Target, thioredoxin from Bacillota (possibly one domain of a longer protein): MSELIQEIIGEEEFNNALSGDMPVVVDFWATWCGPCRMQAPILEEFAKEAQGKAKVVKVDVDENEAIAAKYNIMSIPTLMVFKNGESAEKSVGLTSAAKLSEMVLKHV

Starting binder, an antibody Fv made of a heavy chain VH and a light chain VL: VH: QVQLVQSGAEVKKPGSSVKVSCKASGGTYKAYIISWVRQAPGQGLEWMGSINDYNGITNYAQKFQGRVTITADESTSTAYMELSSLRSEDTAVYYCARVHIGRFQHWGQGTLVTVSS VL: DIQMTQSPSSVSASVGDRVTITCRASQGVDFLLNWYQQKPGKAPKLLIYAAGFLYSGVPSRFSGSGSGTDFTLTISSLQPEDFATYYCQQYQEGTTFGQGTKVEIK

This is the structural model for those sequences.
């Protein structure tokens, strides 16, 4: 797990992570999710490239049921981009590096 | 643990409507997705629709689109399902359930709705 | 709509028997499939999620397998409390339950 990617525990930490003016990429995942494992290296590479421009966090849906419900997460992996504390982009299923970059660059 | 308690059994005439309630209590639960599933006597489970309590977004099964309305009152932790233009084939037990990532983990006790003339 | 077809519709079995129930989706649902047990007069109970993971408190004699369109629930050694109706359920697109499989005492 990269030190560039924060693992969220609870709503307070999640809301704090969304604060500020940078876009925040949120990966909703779980340990039983095979495609989520494939998503991880894509996120790690993106986090390196986006330092200072975007934040990347992960939310384990089984450890954060209230957050998953709040954002209507119905399947995983799901990536969301937040800007100014609000949802701006959503991609359900394994998200390619190209699509991830496109989603985030709209809000940089 | 979360408990879902539903309103009592109802007997309705054809053409009328029924509104079933589902109250959540217990645990540290603050937000939930509630689905409604019905089961006619001797038949299988039939998903009707859902509501996200945080934002009010609903999804309805195509079969029930136009006849079902699902609502929620966060202040009372209660969801409601209203089915209109009732017919005899709507006779069923109606369940509410809390859903987490497609899993129906907690179910109410069920509400029998009987539609008869 | 994704339709779920279970087979058999019923099975008559004895305590100790191995019971296998299948579920077929009309379209691919990846691993997004759950299994439920329902006893008469009771709400369903979740047994298996994500095709093969046991829900908390479920005995290890229950197992699930499959992906895509074809899924199996297996009870390795049937116990008296396992006589019930079993449902599969997909959540790839909306929610759809199978028709159910009734496991009866022989």
């Amino acid at each position: 797990m990269s030190e560039l990617i924060q693992e969220i525990i609870g709503e307070e930490e999640f809301n704090n992570a969304l604060s500020g003016d940078m876009p925040v990429v949120v990966d909703f995942w779980a340990t039983w999710c095979g495609p989520c494992r494939m998503q991880a290296p894509i996120l790690e590479e993106f986090a390196k490239e986006a330092q200072g421009k975007a934040k990347v966090v992960k939310v384990d849906v089984d450890e954060n049921e209230a957050i998953a419900a709040k954002y209507n997460i119905m399947s995983i992996p799901t990536l969301m981009v937040f800007k100014n504390g609000e949802s701006a982009e959503k991609s359900v299923g394994l998200t390619s590096a190209a699509k991830l970059s496109e989603m985030v660059l709209k809000h940089v | 643990q979360v408990q879902l308690v539903q309103s009592g059994a109802e007997v309705k005439k054809p053409g009328s409507s029924v509104k079933v309630s589902c109250k959540a209590s217990g645990g540290t639960y603050k937000a939930y997705i509630i689905s409604w599933v019905r089961q006619a006597p001797g038949q299988g489970l039939e998903w009707m629709g859902s509501i996200n309590d945080y934002n009010g977004i609903t999804n309805y099964a195509q079969k029930f689109q136009g006849r079902v309305t699902i609502t929620a009152d966060e202040s009372t932790s209660t969801a409601y399902m209203e089915l209109s233009s009732l017919r005899s084939e709507d006779t069923a037990v109606y369940y509410c359930a809390r859903v987490h990532i497609g899993r129906f983990q907690h179910w109410g006790q069920g509400t029998l709705v009987t539609v008869s003339s | 709509d994704i339709q779920m077809t279970q087979s058999p519709s019923s099975v008559s079995a004895s305590v100790g028997d191995r019971v296998t129930i299948t579920c077929r989706a009309s379209q691919g649902v990846d691993f997004l499939l759950n299994w439920y047990q329902q006893k008469p007069g009771k709400a369903p109970k979740l047994l298996i999620y994500a095709a093969g993971f046991l829900y908390s408190g479920v005995p290890s004699r229950f197992s699930g397998s499959g992906s895509g369109t074809d899924f199996t629930l297996t009870i390795s050694s049937l116990q008296p409390e396992d006589f019930a109706t079993y449902y599969c359920q997909q959540y790839q697109e909306g929610t759809t339950f199978g028709q159910g499989t009734k496991v009866e005492i022989k």

Binder residues carry the prefix H: for the heavy chain or L: for the light chain; residues without a prefix belong to thioredoxin. Numbering simply counts along each chain and follows no antibody scheme. Nobody has measured these affinities: the structures and the binding outcomes below are all computed predictions.

Thioredoxin is a small redox protein whose active site holds the motif W32-C33-G34-P35-C36. The modelled site included W32, C33, G34 and P35, the loop residues V61, D62, N72, I73, M74, S75 and I76, and a helical patch of E11, E65, A66, A68, A69 and K70. It therefore offered an exposed tryptophan, a nonpolar loop surface and several charges.

In the starting model the light chain covered W32 with L:F31, L:Y49, L:A50 and L:F53, and L:F31 also reached P35. From CDR-H3, H:R98 and H:R103 formed salt bridges with E65 and D62. H:H100 hydrogen-bonded to D62 and to the backbone of V61, while H:I101 lay against V61 and I73. From CDR-H2, H:N52 hydrogen-bonded to N72 and to the backbone of A69, and H:Y54 hydrogen-bonded to E11 and lay against K70.

## Mutant 1: H:H100N with H:Q105N

Two CDR-H3 residues were changed to asparagine, H:H100 and H:Q105. The mutant scored below the working design, which was still the starting one. H:H100 had made hydrogen bonds to D62 and the V61 backbone and had touched V61 and E65; H:Q105 had only grazed E65. The mutant's model was too uncertain for its contacts to be read, so the drop could not be assigned to either edit. One possible reason is that the shorter asparagine could not replace histidine's contacts. Neither edit was kept.

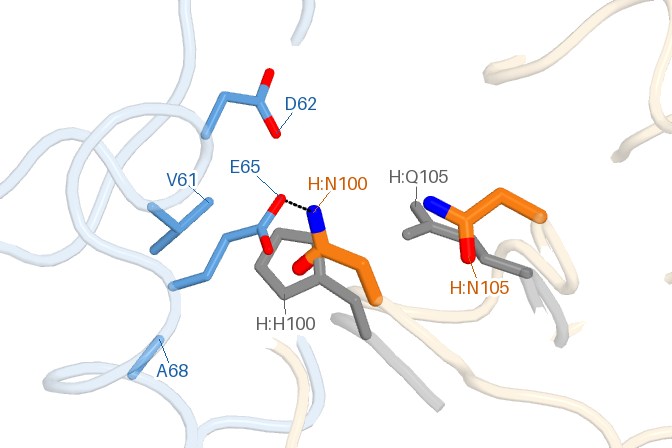
H:H100N and H:Q105N near V61, D62, E65 and A68, with the old side chains gray, the new ones orange and the target's residues blue. Dashes in these pictures mark polar contacts in a single prediction; the text goes by what most predictions agree on, which may be fewer bonds.

## Mutant 2: L:F31Y with L:Y91W

Two light-chain aromatics were exchanged for other aromatics: L:F31 in CDR-L1 became tyrosine, and L:Y91 in CDR-L3 became tryptophan. The pair was predicted to boost binding by a large margin. L:Y31 kept the phenylalanine's contacts with W32 and P35. L:Y91 had lightly touched W32 and M74, and L:W91 lightly touched only M74 in this model. Elsewhere, H:I101 now reached W32. These modest shifts do not explain so large a gain, and the two edits were never separated. Both were carried forward, giving a working design with L:Y31 and L:W91.

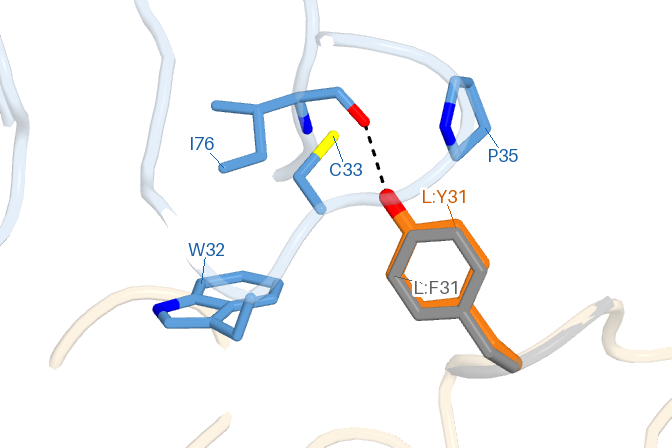
L:F31Y beside W32, C33, P35 and I76 of thioredoxin.

## Mutant 3: H:H100G

Here H:H100 alone was changed, to glycine. The modelled interaction got weaker. Histidine had supplied hydrogen bonds to D62 and to the backbone of V61, along with contact to V61 and E65; glycine made no lasting contact with the target. The likely reason is simply that glycine has no side chain with which to fill that place. The edit was dropped and H:H100 stayed.

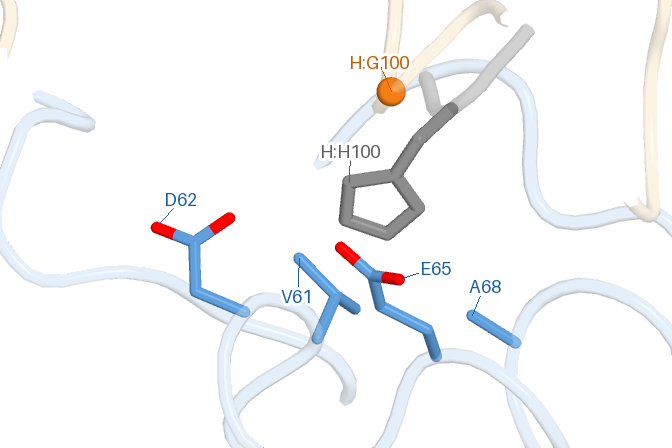
H:H100G near V61, D62, E65 and A68.

## Mutant 4: H:G102K

H:G102, a CDR-H3 glycine that only brushed M74, was replaced by lysine. The calculation disfavored the edit. Lysine actually made more contact, lying against M74, so a count of neighbors would have suggested the opposite result. Perhaps a charged side chain was a poor match for the nonpolar methionine, though the contacts alone do not settle it. The working design kept H:G102.

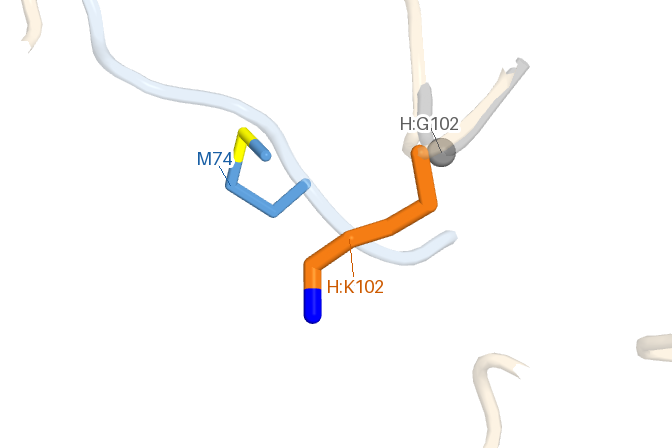
H:G102K beside M74.

## Mutant 5: L:Y31R

L:Y31, the CDR-L1 tyrosine carried forward earlier, was changed to arginine. The predicted effect was negative. Tyrosine had lain against W32 and P35, whereas arginine held no stable contact with thioredoxin. H:Q105 gained a hydrogen bond to E65 in the same model, but that did not make up the difference. A plausible reading is that this nonpolar, aromatic surface suits an aromatic ring better than a charged, flexible chain. L:Y31 was retained.

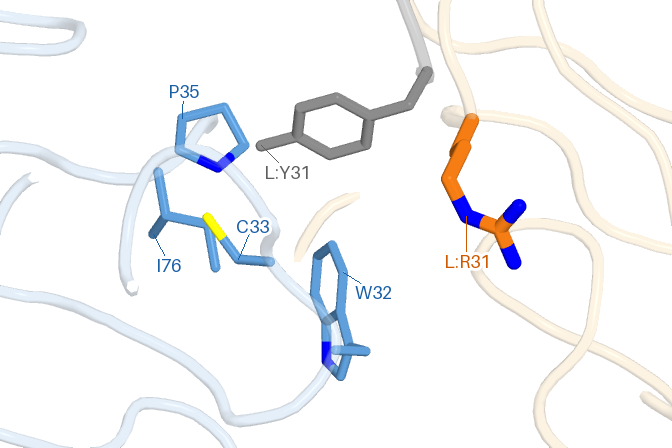
L:Y31R near W32, C33, P35 and I76.

## Mutant 6: H:Y54K with L:Y31W

This mutant paired one edit from each chain: H:Y54 in CDR-H2 became lysine, and L:Y31 in CDR-L1 became tryptophan. Together they scored below the working design. H:Y54 had rested on K70, and H:K54 lost that contact; two positive charges would be expected to repel each other. L:W31 still met P35 but no longer W32, even though it was aromatic and larger. Either change could have contributed, and the mutant cannot say how much. Both were discarded.

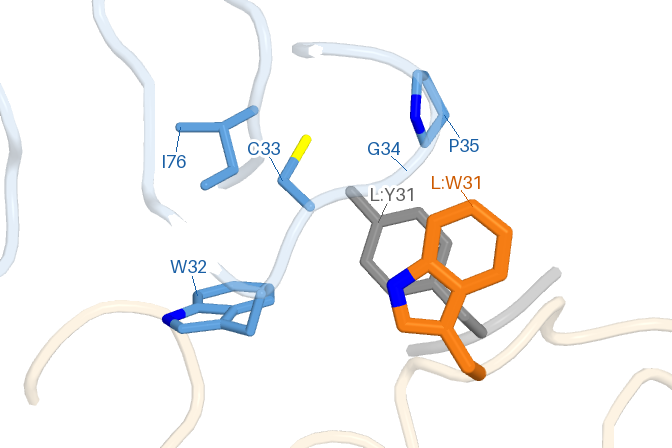
L:Y31W near W32, C33, G34, P35 and I76.

## Mutant 7: H:I101V with H:Q105E

Two CDR-H3 residues were edited: H:I101 became valine and H:Q105 became glutamate. The mutant scored level with the working design. That is not what the contacts would suggest. Isoleucine had touched W32, V61 and I73, while the smaller valine kept only V61. H:Q105 had just grazed E65, and H:E105 placed a second negative charge near it. The contacts leave the even result unexplained, and any opposing effects of the two edits cannot be separated. Without a predicted gain, neither edit was carried forward.

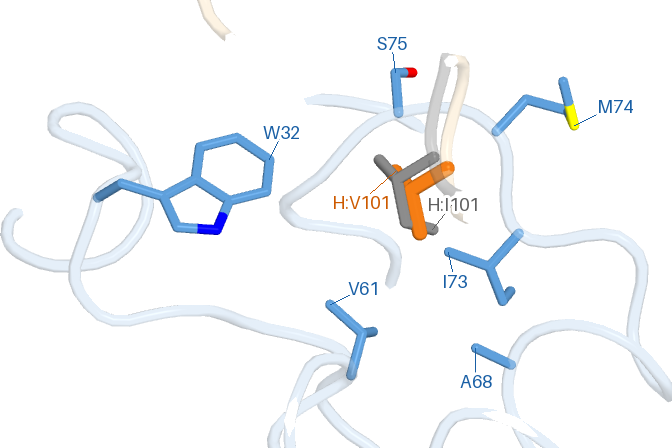
H:I101V near W32, V61, A68, I73, M74 and S75.

## Mutant 8: H:I101M

H:I101 was changed on its own, this time to methionine. The calculation favored the edit, with a plain gain. Isoleucine had touched W32, V61 and I73. Methionine kept W32 and V61, gave up I73, and reached S75 and I76 instead. A longer, flexible and still nonpolar side chain probably suited this loop surface better. H:M101 joined the working design alongside L:Y31 and L:W91.

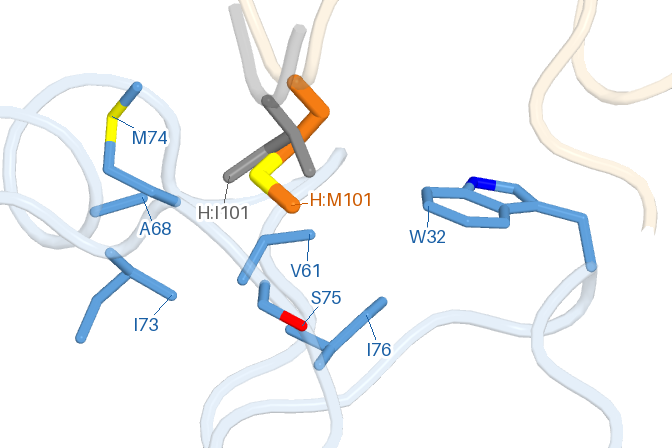
H:I101M near W32, V61, A68, I73, M74, S75 and I76.

## Mutant 9: H:M101R

The new H:M101 was replaced by arginine, also long and flexible but positively charged. The edit was predicted to diminish binding severely. Methionine had been in contact with W32, V61, S75 and I76. The arginine mutant's model was too uncertain to show what replaced those contacts. The likeliest reason is charge: a mostly nonpolar pocket gives arginine little to pair with. H:M101 remained.

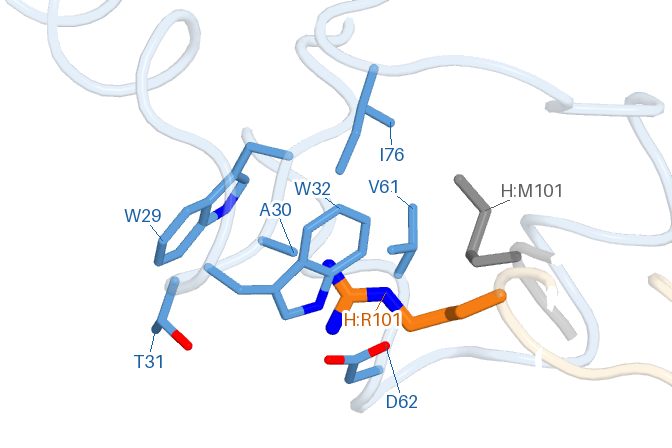
H:M101R, laid onto the earlier design's pose, near W29, A30, T31, W32, V61, D62 and I76.

## Mutant 10: H:K30D with H:M101I

H:K30 in CDR-H1 became aspartate, and H:M101 went back to isoleucine. The modelled interaction got weaker. H:K30 had made no lasting contact, but H:D30 sat near E11, where two negative charges would be expected to repel. H:I101 exchanged S75 and I76 for I73. Nearby, H:A31 gained contact with K70, while H:Y32 lost A66 and A69 and H:Y54 lost A69. The isoleucine was already known to score lower than methionine, so the share owed to H:K30D is unclear. Neither edit was kept.

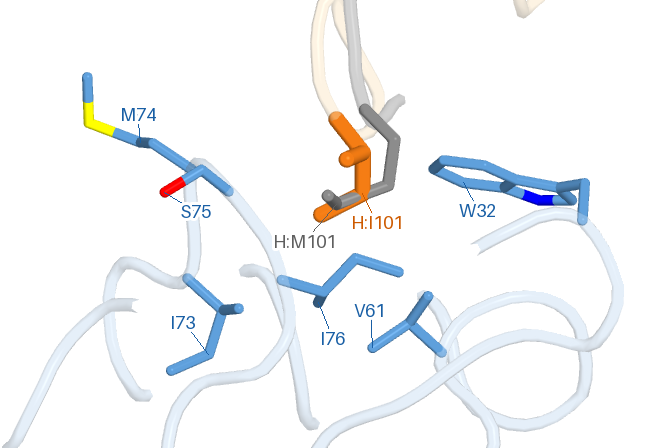
H:M101I near W32, V61, I73, M74, S75 and I76.

## Mutant 11: H:Y54F

H:Y54 in CDR-H2 lost only its hydroxyl group, becoming phenylalanine. The score was essentially unchanged. Tyrosine had lain against A69 and K70; phenylalanine kept both and added A66. The ring seems to matter more here than the hydroxyl, whose hydrogen bond to E11 in the starting model was already absent from the working design. With no predicted advantage, the edit was left out.

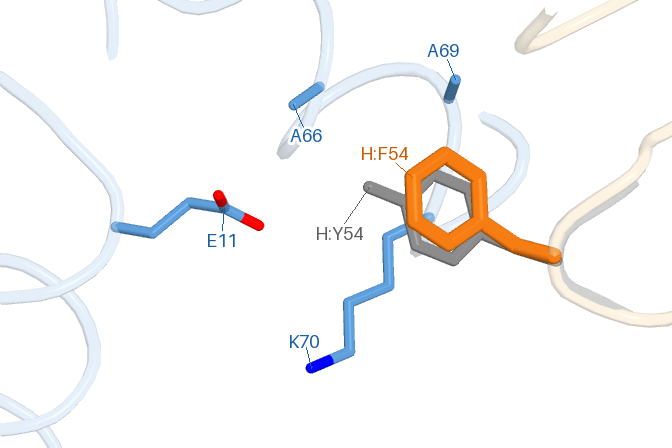
H:Y54F near E11, A66, A69 and K70.

## Mutant 12: H:Y54G

The same residue, H:Y54, was next cut back to glycine. This mutant fell below the working design. The contacts with A69 and K70 disappeared, and the neighboring H:Y32 lost its own contacts with A66 and A69. The probable cause is the missing ring, which left this part of the helical patch uncovered. H:Y54 was kept.

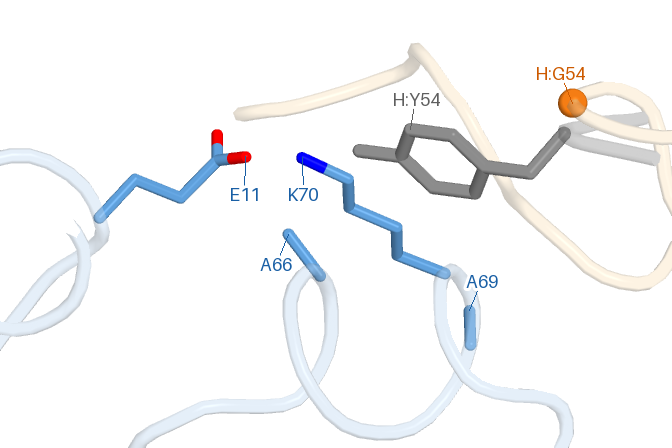
H:Y54G near E11, A66, A69 and K70.

## Mutant 13: H:M101I with L:G52S

H:M101 was again returned to isoleucine, now together with L:G52 in CDR-L2 changed to serine. The pair was predicted to diminish binding. Isoleucine gave up S75 and I76 and regained I73. Position L:52 made no lasting contact before or after. L:Y31 gained a hydrogen bond to the backbone of I76, which was not enough to offset the loss. The isoleucine could account for the drop by itself, so L:G52S remains unjudged. Both edits were set aside.

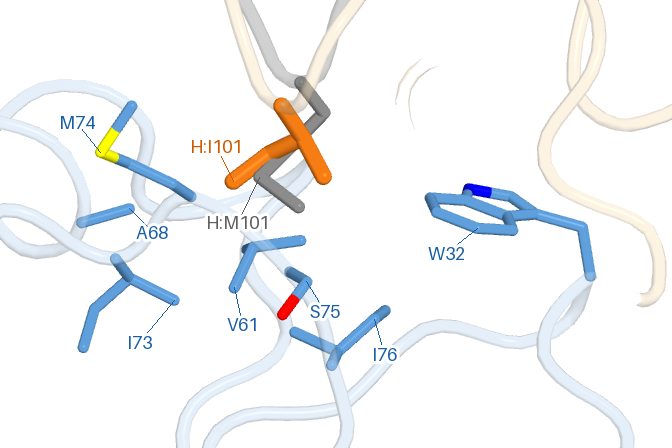
H:M101I near W32, V61, A68, I73, M74, S75 and I76.

## Mutant 14: L:F53Y

L:F53 in CDR-L2 gained a hydroxyl group by becoming tyrosine. The calculation saw no real difference. Phenylalanine had rested on W32, and tyrosine did the same. Either aromatic ring appears to serve beside this tryptophan, with the added hydroxyl bringing no visible contact. The working design stayed with L:F53.

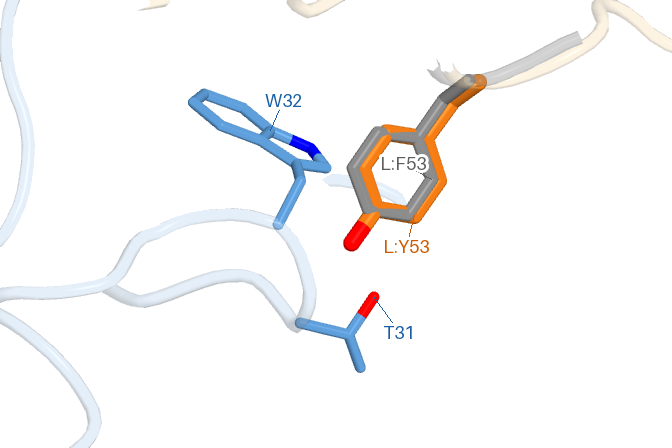
L:F53Y near T31 and W32.

## Mutant 15: H:Y54F with H:M101I

H:Y54 became phenylalanine while H:M101 became isoleucine. The mutant scored below the working design. H:F54 again covered A66, A69 and K70, and that edit had been neutral alone. H:I101 lost S75 and I76 for I73. L:Y31 gained a hydrogen bond to the backbone of I76, but L:W91 lost its contact with W32. The earlier single edits point to isoleucine as the likelier source of the drop. Neither change was adopted.

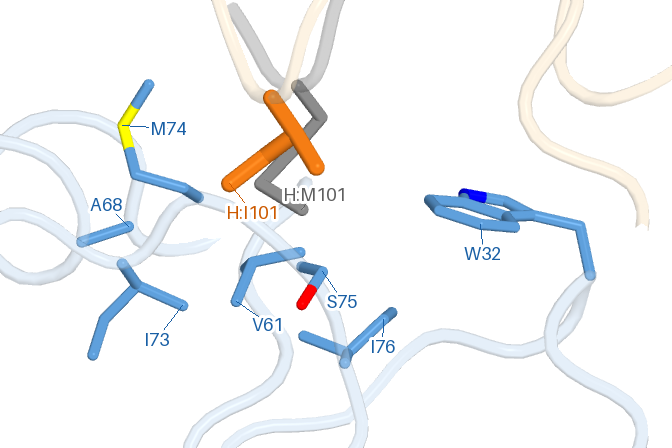
H:M101I, from the mutant that also carried H:Y54F, near W32, V61, A68, I73, M74, S75 and I76.

## Mutant 16: H:I57V with H:M101I

H:I57 in CDR-H2 was shortened to valine, and H:M101 was once more changed to isoleucine. The predicted effect was strongly negative. H:I57 had only skimmed N72, and valine lost even that; H:I101 made its usual exchange of S75 and I76 for I73. The drop was larger than the plain one linked to isoleucine alone, which hints that H:I57V also hurt. So slight a lost contact does not explain the size of the fall. Both edits were rejected.

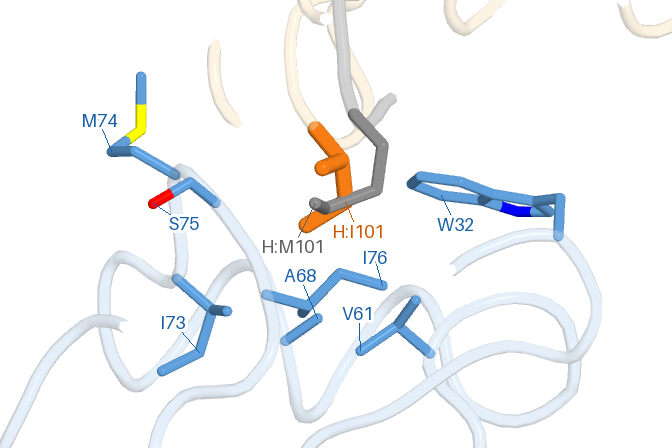
H:M101I, from the mutant that also carried H:I57V, near W32, V61, A68, I73, M74, S75 and I76.

## Mutant 17: H:Y54P

H:Y54 was changed to proline. The calculation disfavored it. Proline still touched K70 but lost A69, and a new contact between H:I33 and M74 did not compensate. Proline is smaller than tyrosine and has no aromatic ring, so it probably covered the patch less well. H:Y54 stayed in place.

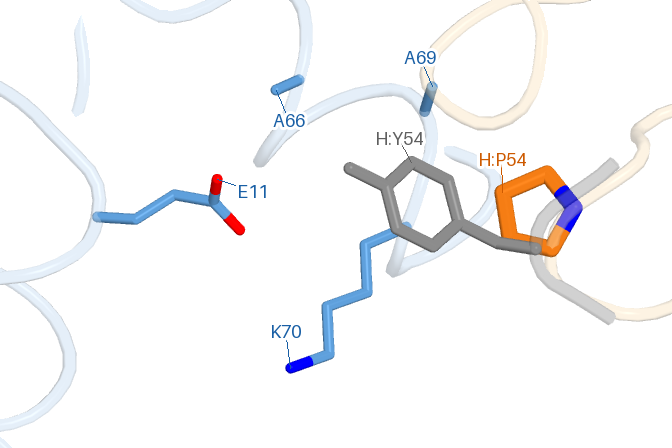
H:Y54P near E11, A66, A69 and K70.

## The final design

The best design overall was the one reached with mutant 8, carrying L:F31Y, L:Y91W and H:I101M. It was predicted to bind far better than the start, and its modelled interface was held with moderate confidence.

Final binder: VH: QVQLVQSGAEVKKPGSSVKVSCKASGGTYKAYIISWVRQAPGQGLEWMGSINDYNGITNYAQKFQGRVTITADESTSTAYMELSSLRSEDTAVYYCARVHMGRFQHWGQGTLVTVSS VL: DIQMTQSPSSVSASVGDRVTITCRASQGVDYLLNWYQQKPGKAPKLLIYAAGFLYSGVPSRFSGSGSGTDFTLTISSLQPEDFATYYCQQWQEGTTFGQGTKVEIK

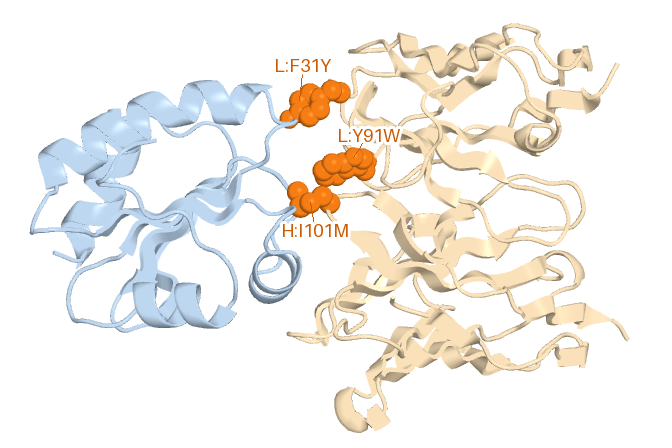
The whole final complex, with thioredoxin pale blue, the binder pale orange, and the side chains that differ from the start shown as orange spheres.

## What this target wants from a binder

The predictions favor wrapping W32 in aromatic and nonpolar side chains. At L:31, tyrosine suited W32 and P35, arginine scored worse, and tryptophan scored worse in a pair that left its own effect open. At L:53, phenylalanine and tyrosine served equally. L:W91 arrived with L:Y31 in a greatly improved pair, so its separate value is unknown.

At H:101, facing W32, V61, S75 and I76, a long nonpolar side chain is favored. Methionine outscored isoleucine, and arginine was strongly disfavored; valine was tested only in a pair that came out even. Beside it, H:H100 appears worth keeping for its links to V61 and D62, since glycine scored worse. Lysine at H:102 was disfavored despite its added contact.

Over A69 and K70, H:54 wants an aromatic ring: tyrosine and phenylalanine scored alike, while glycine and proline scored lower, as did lysine within a pair. H:N52, H:R98 and H:R103 match polar or charged partners in the final model, but they were never varied, so their importance is inferred from contacts alone. The main things to avoid are charge against the nonpolar loops, loss of the side chain at H:100 or H:54, and, more tentatively, placing like charges next to E11 or K70.